# Side-chain swaps in an antibody against a bacterial LysM domain

A binder to this site must complement a chemically mixed surface: helices that display hydrophobic and charged side chains together, flanked by loops with exposed backbone groups. Burying the nonpolar parts is useful only if the polar groups covered along with them find partners. The target is a bacterial LysM peptidoglycan-binding domain-containing protein, and the binder is an antibody Fv. All structures and binding effects described here are computed, not measured.

Target sequence: MPGAENAGKPGYYTVKPGDTLIRIGLENGQSWKDIARWNNLENANLIEVGQVLRVVPPAAAAATAVAS

Starting Fv: VH: QVQLVESGGGLVKPGGSLRLSCAASGFTFNDALMNWVRQAPGKGLEWVGRILSKGQGGTTDHAAPVKGRFAISRDDSENTLYLQMNSLKTEDTAVYYCTTELQDLSSGENDLVEVWGQGTMVTVSS VL: DIQMTQSPSSLSASVGDRVTITCRAGQSIKRFLNWYQQKPGKAPKLLIYAASILYSGVPSRFSGSGSGTDFTLTISSLQREDFATYYCQQFREYTSFGGGTKVEIK

This is the structural model for those sequences.
Amino acid sequence: MPGAENAGKPGYYTVKPGDTLIRIGLENGQSWKDIARWNNLENANLIEVGQVLRVVPPAAAAATAVAS
Amino acid sequence: QVQLVESGGGLVKPGGSLRLSCAASGFTFNDALMNWVRQAPGKGLEWVGRILSKGQGGTTDHAAPVKGRFAISRDDSENTLYLQMNSLKTEDTAVYYCTTELQDLSSGENDLVEVWGQGTMVTVSS
Amino acid sequence: DIQMTQSPSSLSASVGDRVTITCRAGQSIKRFLNWYQQKPGKAPKLLIYAASILYSGVPSRFSGSGSGTDFTLTISSLQREDFATYYCQQFREYTSFGGGTKVEIK
Repeated sequence: MPGAENAGKPGYYTVKPGDTLIRIGLENGQSWKDIARWNNLENANLIEVGQVLRVVPPAAAAATAVAS
Repeated sequence: QVQLVESGGGLVKPGGSLRLSCAASGFTFNDALMNWVRQAPGKGLEWVGRILSKGQGGTTDHAAPVKGRFAISRDDSENTLYLQMNSLKTEDTAVYYCTTELQDLSSGENDLVEVWGQGTMVTVSS
Repeated sequence: DIQMTQSPSSLSASVGDRVTITCRAGQSIKRFLNWYQQKPGKAPKLLIYAASILYSGVPSRFSGSGSGTDFTLTISSLQREDFATYYCQQFREYTSFGGGTKVEIK
């Protein structure tokens, strides 16, 4: 599964049956479009059960913003 | 462009069966979670059930009033959603809609696309 | 399933009036709530999703608010084309709809 190495880590979410990015965004306090961008999703409707998504800003982007 | 068209409605006697179809076009049907929603004449909207996308295993869920009597299926090769209705009751009389929501990231377009068919009428009467 | 109680069931108002419709969920649905408009003989049309996000092409006189169990749809200045029935829909656990609010324009 995509992102399986991150399962259970803080800032990651495992897709459950019936999930949509809108629902995942609402559950995690994030814009669903941001979640799509952070995970390089080309098709926002194509998320599979067990797929692991980043649901917080990428560490590299956050580190860059702080250093600026 | 994106379109859903229901068909198969008609008059049926209590205890009978009927199969509704919902033809989809203009989007990747395999990726869509699909719903059936009904509306009795002069009444409100009532969710009937759903079927998950292929990527989520294509499993179904049904509302309590229809569980065990209705079955939702899909044929991804034909871009068609089905509702098999068995053991029909007079309270199943309604317009039946298929509907979906698509999350579209395409540039210059609406990021969320809400789609409903125009409905098909089912009348269950002696 | 989650019960959705919508009020009022009907109302009459004049063009230009501020109209408020409420929806109460039987348990917290956070912001997993949509609002629809339905005109006679037509399929419903989405107005607001995720409690407060205006659907594309919907006039700005429509707004939504609320979180948890209590939600409001507001039409800031009612227009003739706004006579319709309005439904809320929760989508946190499967889905279910409120009973509807019929808005009649005098």

Binder residues are marked heavy or light and numbered sequentially along each chain, not by an antibody scheme. Each round applies its swaps to the parent, the best design so far, and is judged against it.

## Round 1

Heavy L52Y/E101I with light F32W ranks far worse. In the parent, heavy L52 rests on target P17, heavy E101 grazes target N45, and light F32 lies against target R23, L26 and E27. The larger aromatics may crowd these sites, but the variant has no reliable pose in which to check.

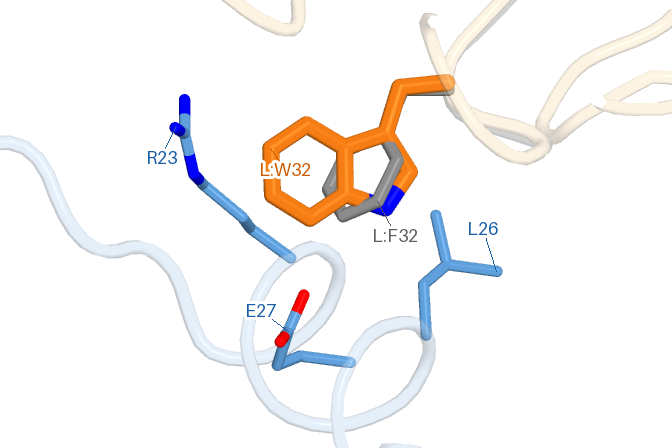
Light F32W near target R23, L26 and E27, with the old side chain gray, the new one orange and target residues blue. Only one of the repeated predictions is pictured each time, with dashes for its possible hydrogen bonds; the text counts only contacts that most of the models share.

## Round 2

Heavy E101H leaves predicted affinity about the same. Glutamate and histidine alike only brush target N45, suggesting that this CDR-H3 charge contributes little in the present pose. The parent is kept.

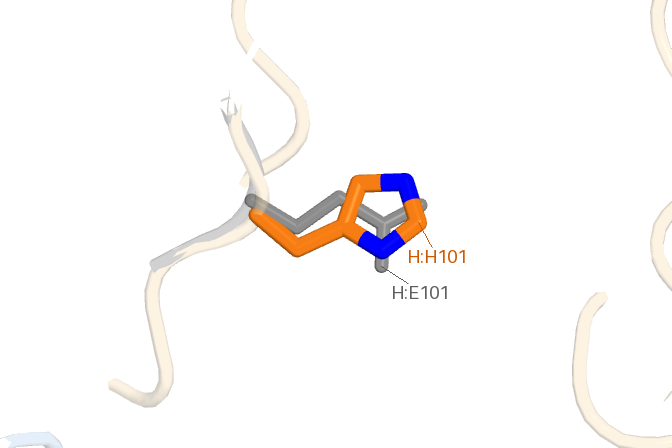
Heavy E101H, with no target residue close enough to be drawn.

## Round 3

Heavy G55D/L105E/D111I is computed to be strongly unfavorable, and its placement is uncertain. Heavy G55 originally skims target E48 and V49, heavy L105 covers target W32, A36 and A44, and heavy D111 pairs with target K33. Plausible costs include an acid near E48, a charge on a nonpolar patch and a lost salt bridge.

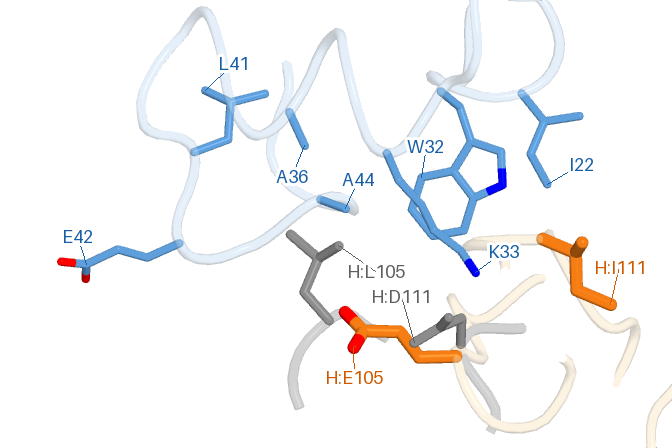
Heavy L105E/D111I, laid onto the parent's pose, near target W32, K33, A36 and A44.

## Round 4

With heavy R50S/G55I/Q56L, predicted affinity falls sharply. Heavy I55 gains packing on target L46 and E48 and a backbone hydrogen bond to V49, while heavy S50 loses a faint contact with target G18. Heavy L56 lies against target D19 and I47 but cannot reproduce glutamine's hydrogen bonds to the backbone of G18, D19 and I47. That loss may outweigh the added packing.

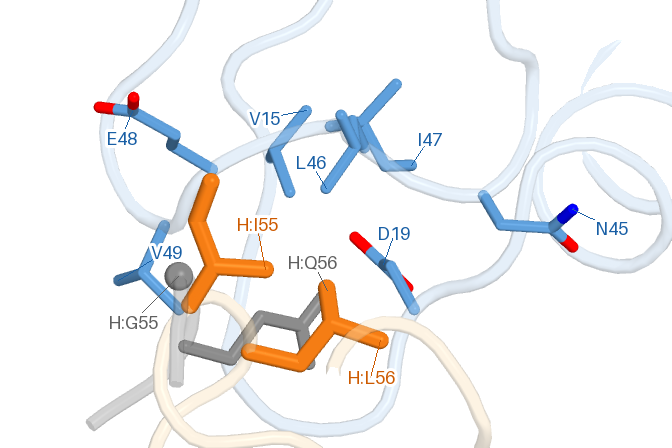
Heavy G55I/Q56L near target D19, L46, I47, E48 and V49.

## Round 5

Heavy L102P with light F32A/Y49E is much less likely to bind, by the model. The pose changes, and light A32 retains only target E27 from the surface that phenylalanine covered, giving up R23 and L26. Heavy 102 and the framework position light 49 touch the target only marginally, before and after. Lost helix coverage is a possible cause, as is proline constraining CDR-H3.

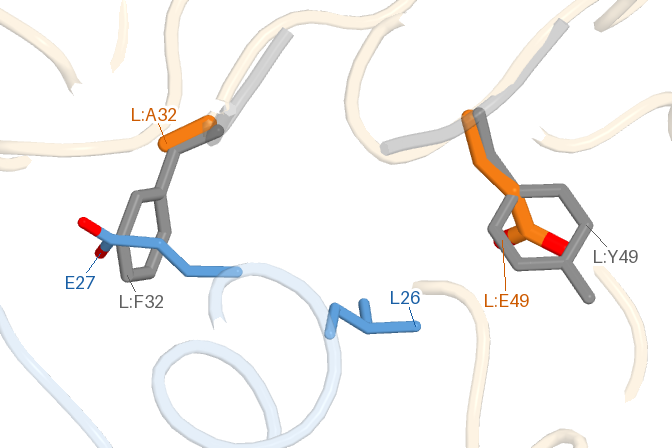
Light F32A/Y49E near target L26 and E27, with the old binder laid onto the new pose.

## Round 6

The modelled interaction gets weaker with heavy L52D/D111G and light R92H. Heavy D52 leaves target P17, heavy G111 gives up the salt bridge to target K33, and light H92 exchanges the salt bridge to target E27 for a backbone hydrogen bond to R23. Losing charge pairs on both helices probably matters, although no swap is isolated.

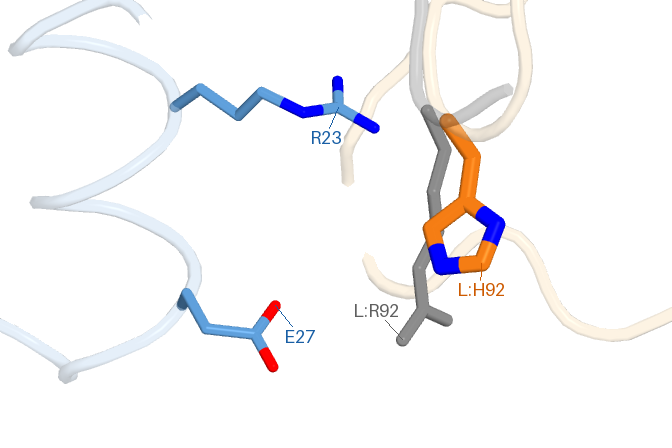
Light R92H beside target R23 and E27.

## Round 7

Heavy L33F ranks better and becomes the parent. Leucine at this CDR-H1 position hardly reaches target G18, whereas phenylalanine packs across G18, D19 and T20, and heavy L52 also settles against G18. This lone swap earns the credit: a flat ring appears to suit a loop surface left open by glycine's missing side chain.

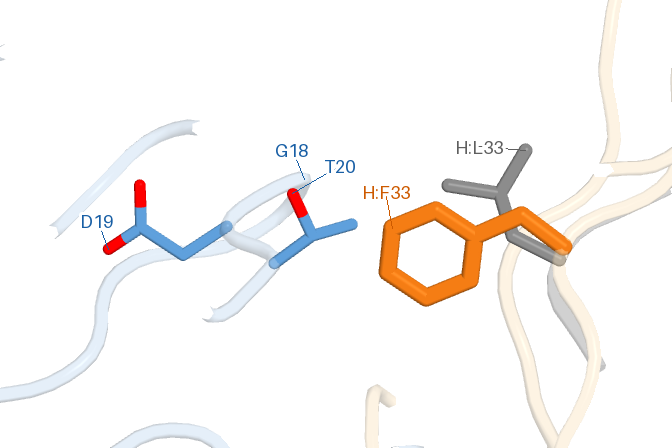
Heavy L33F beside target G18, D19 and T20.

## Round 8

Heavy G55N/Q56I/Q103W lowers predicted affinity. Heavy N55 adds hydrogen bonds to the target backbone around N45 to V49, but heavy I56 lacks glutamine's side-chain bonds. In CDR-H3, heavy W103 still contacts target I22, W32 and N45 yet forfeits bonds to the backbone of L21, I22 and A44. Packing also recedes elsewhere, including light A50 on target L26, so the bulkier ring may unsettle the fit.

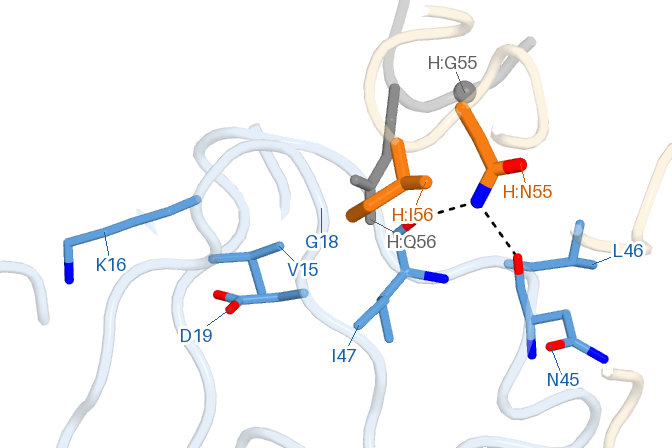
Heavy G55N/Q56I near target G18, D19, N45, L46 and I47.

## Round 9

Heavy N30S/G55F with light F32I is computed to be favorable, and all three swaps are carried forward. Heavy F55 gives CDR-H2 a hydrophobic contact with target L46 that glycine could not make. Light I32 covers target R23, L26 and E27 as phenylalanine did, and light K30 now leans on E27. Heavy 30 has no lasting contact in either form. The L46 packing is an appealing explanation, but it is not tested alone.

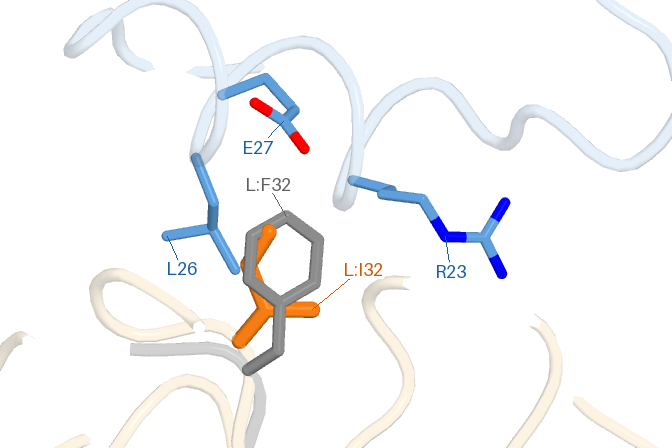
Light F32I beside target R23, L26 and E27.

## Round 10

Heavy F55L/S107G with light R31K ranks about level with the parent, which stays. Heavy L55 keeps target L46 and extends to I47 and E48, so an aromatic ring seems unnecessary there. Heavy G107 drops a backbone hydrogen bond to target K33 at no evident net cost, and light 31 remains at the fringe of target L26.

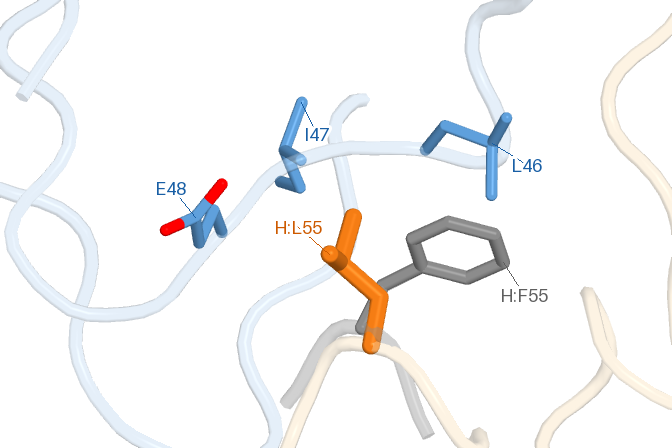
Heavy F55L near target L46, I47 and E48.

## Round 11

For heavy R50N/D111N with light R31K, the modelled interaction gets much weaker. Heavy N111 still packs on target W32 and K33, but a neutral hydrogen bond replaces the salt bridge. Heavy N50 removes a positive charge near target R23, which might be expected to help, yet heavy F33, L52 and Q56 all lose contacts with target P17 or G18. As in round 4, heavy R50 may be supporting its neighbors.

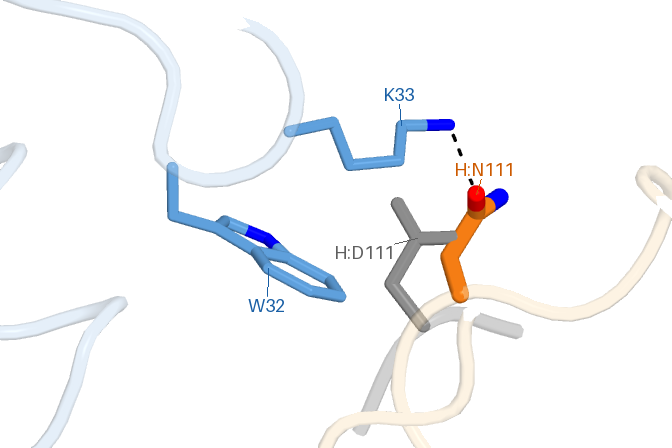
Heavy D111N beside target W32 and K33.

## Round 12

Predicted affinity drops steeply with heavy F55G/E101G and light R92S. Heavy G55 surrenders target L46, and heavy G101 loses a slight touch on target T20. Light S92 makes a backbone hydrogen bond to target R23 but no longer packs or pairs with E27. Removing hydrophobic and ionic contacts together likely contributes, and the glycines may also loosen their loops.

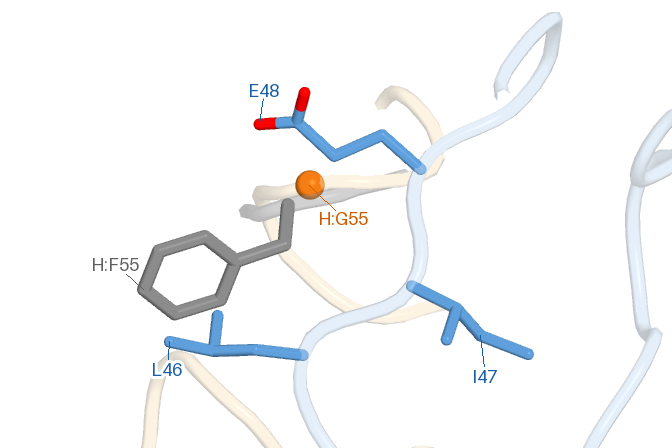
Heavy F55G near target L46, I47 and E48.

## Round 13

Heavy Q56R/L105Y/D111Q ranks well below the parent. Heavy R56 still bonds to the target backbone, but at K16, P17 and D19 instead of G18, D19 and I47. Heavy Y105 keeps only target E42, leaving W32, A36 and A44, and heavy Q111 forms no salt bridge with target K33. Heavy Q103 also loses its bonds to target L21 and I22. The longer side chains seem to fit poorly even where they remain polar.

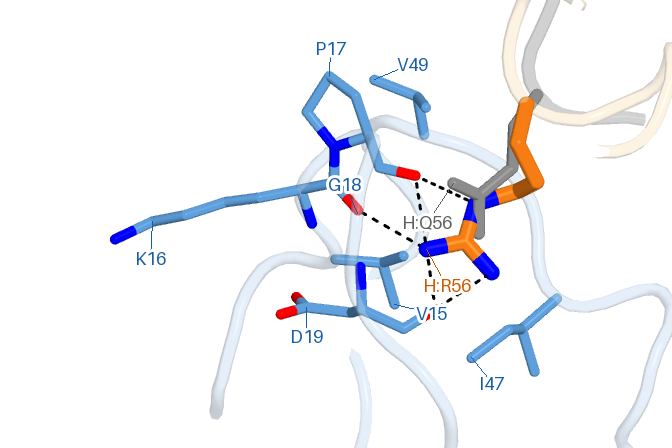
Heavy Q56R near target K16, P17, G18, D19, I47 and V49.

## Round 14

By the model, heavy L102Q with light I32V/R92K is less likely to bind. Light V32 holds target R23 and L26 but falls short of E27. Light K92 preserves the salt bridge to E27 without arginine's packing, while heavy 102 stays peripheral. These conservative light-chain swaps suggest that covering E27 matters in this parent, beyond matching its charge.

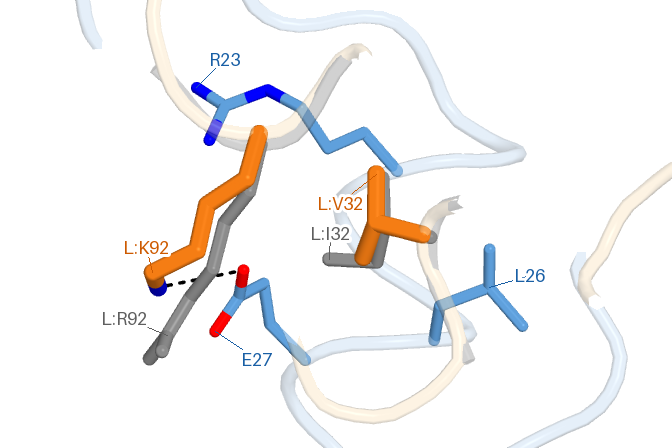
Light I32V/R92K beside target R23, L26 and E27.

## Round 15

Predicted affinity rises with heavy S106V/S107G/N110D, giving a new parent. The swapped residues explain little directly: heavy V106 and G107 make no stable contact, the backbone bond to target K33 is lost, and heavy D110 only grazes K33. Elsewhere, heavy D104 gains packing on target W32 and a backbone hydrogen bond to N45, and heavy D31 also bonds to N45. Heavy Q103 releases target L21 and I22. The benefit may therefore come from a reshaped CDR-H3.

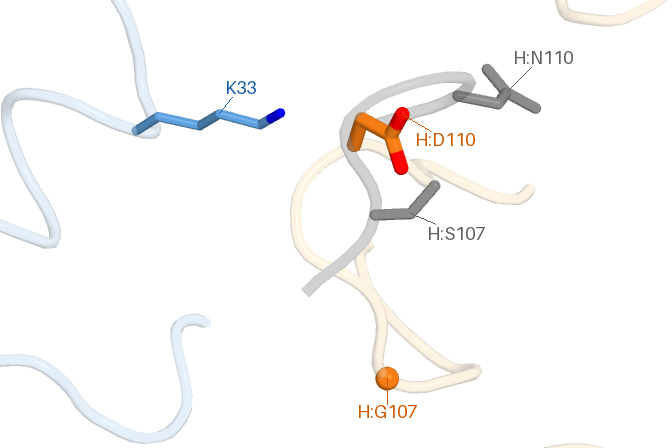
Heavy S107G/N110D near target K33, with the old binder laid onto the new pose.

## Round 16

Heavy D31A/L102D/Q103D is computed to be highly unfavorable. Heavy A31 cannot hydrogen-bond to target N43 and N45, heavy D103 bonds to target T20 instead of N45, and heavy D102 loses its faint contacts. Heavy D104 also lets go of N45. Dismantling this polar network, while adding acids to an already acidic loop, probably outweighs the packing gained by the light chain.

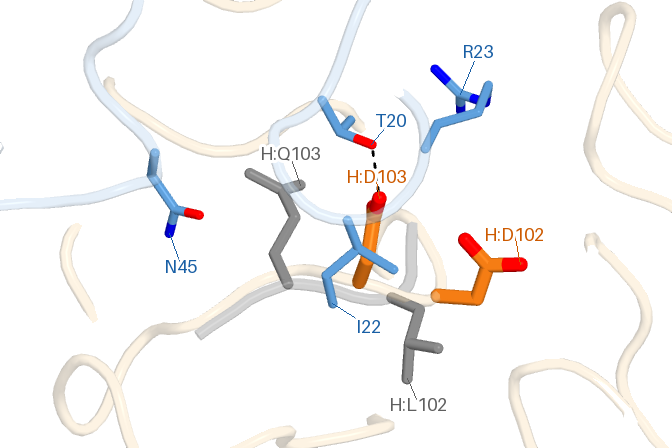
Heavy L102D/Q103D near target T20, I22, R23 and N45.

## The resulting design

The best design is that of round 15, carrying heavy N30S/L33F/G55F/S106V/S107G/N110D and light F32I. It ranks far better than the start, and its interface is predicted with confidence.

Final Fv: VH: QVQLVESGGGLVKPGGSLRLSCAASGFTFSDAFMNWVRQAPGKGLEWVGRILSKFQGGTTDHAAPVKGRFAISRDDSENTLYLQMNSLKTEDTAVYYCTTELQDLVGGEDDLVEVWGQGTMVTVSS VL: DIQMTQSPSSLSASVGDRVTITCRAGQSIKRILNWYQQKPGKAPKLLIYAASILYSGVPSRFSGSGSGTDFTLTISSLQREDFATYYCQQFREYTSFGGGTKVEIK

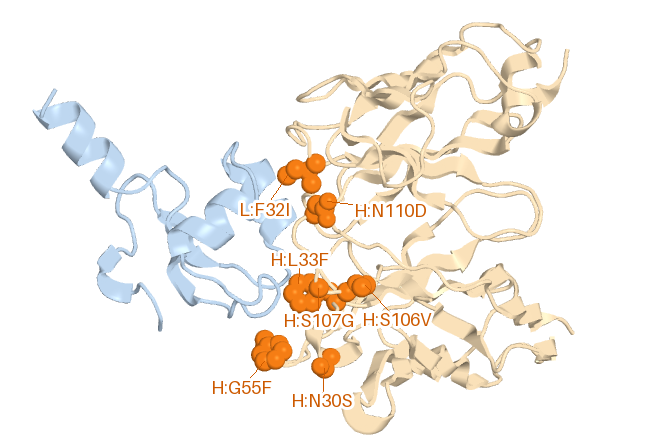
The final complex, with the target pale blue, the binder pale orange and side chains that differ from the start as orange spheres.

## What the predictions favor

On the target's loops, the predictions favor an aromatic ring at heavy 33 over G18, D19 and T20, and phenylalanine or leucine at heavy 55 against L46. Polar partners belong alongside: heavy Q56 for the backbone of G18, D19 and I47, heavy D31 for N43 and N45, and heavy Q103 and the D104 backbone for N45.

On the helices, the favored arrangement is nonpolar cover with complementary charges nearby. Heavy L112 meets target I22 and W32, light I32, A50 and F91 meet target L26, and light K30 and R92 pair with target E27. Heavy E101, although replaceable early on, finally pairs with target R23.

The predictions discourage replacing heavy Q56 or light R92, shrinking light 32 below isoleucine, and stripping the hydrogen bonds to target N45. Every variant lacking heavy R50 or D111 also ranks worse, although neither is a main contact in the final pose. These cautions all rest on combined swaps, and only heavy L33F is shown to be favorable by itself.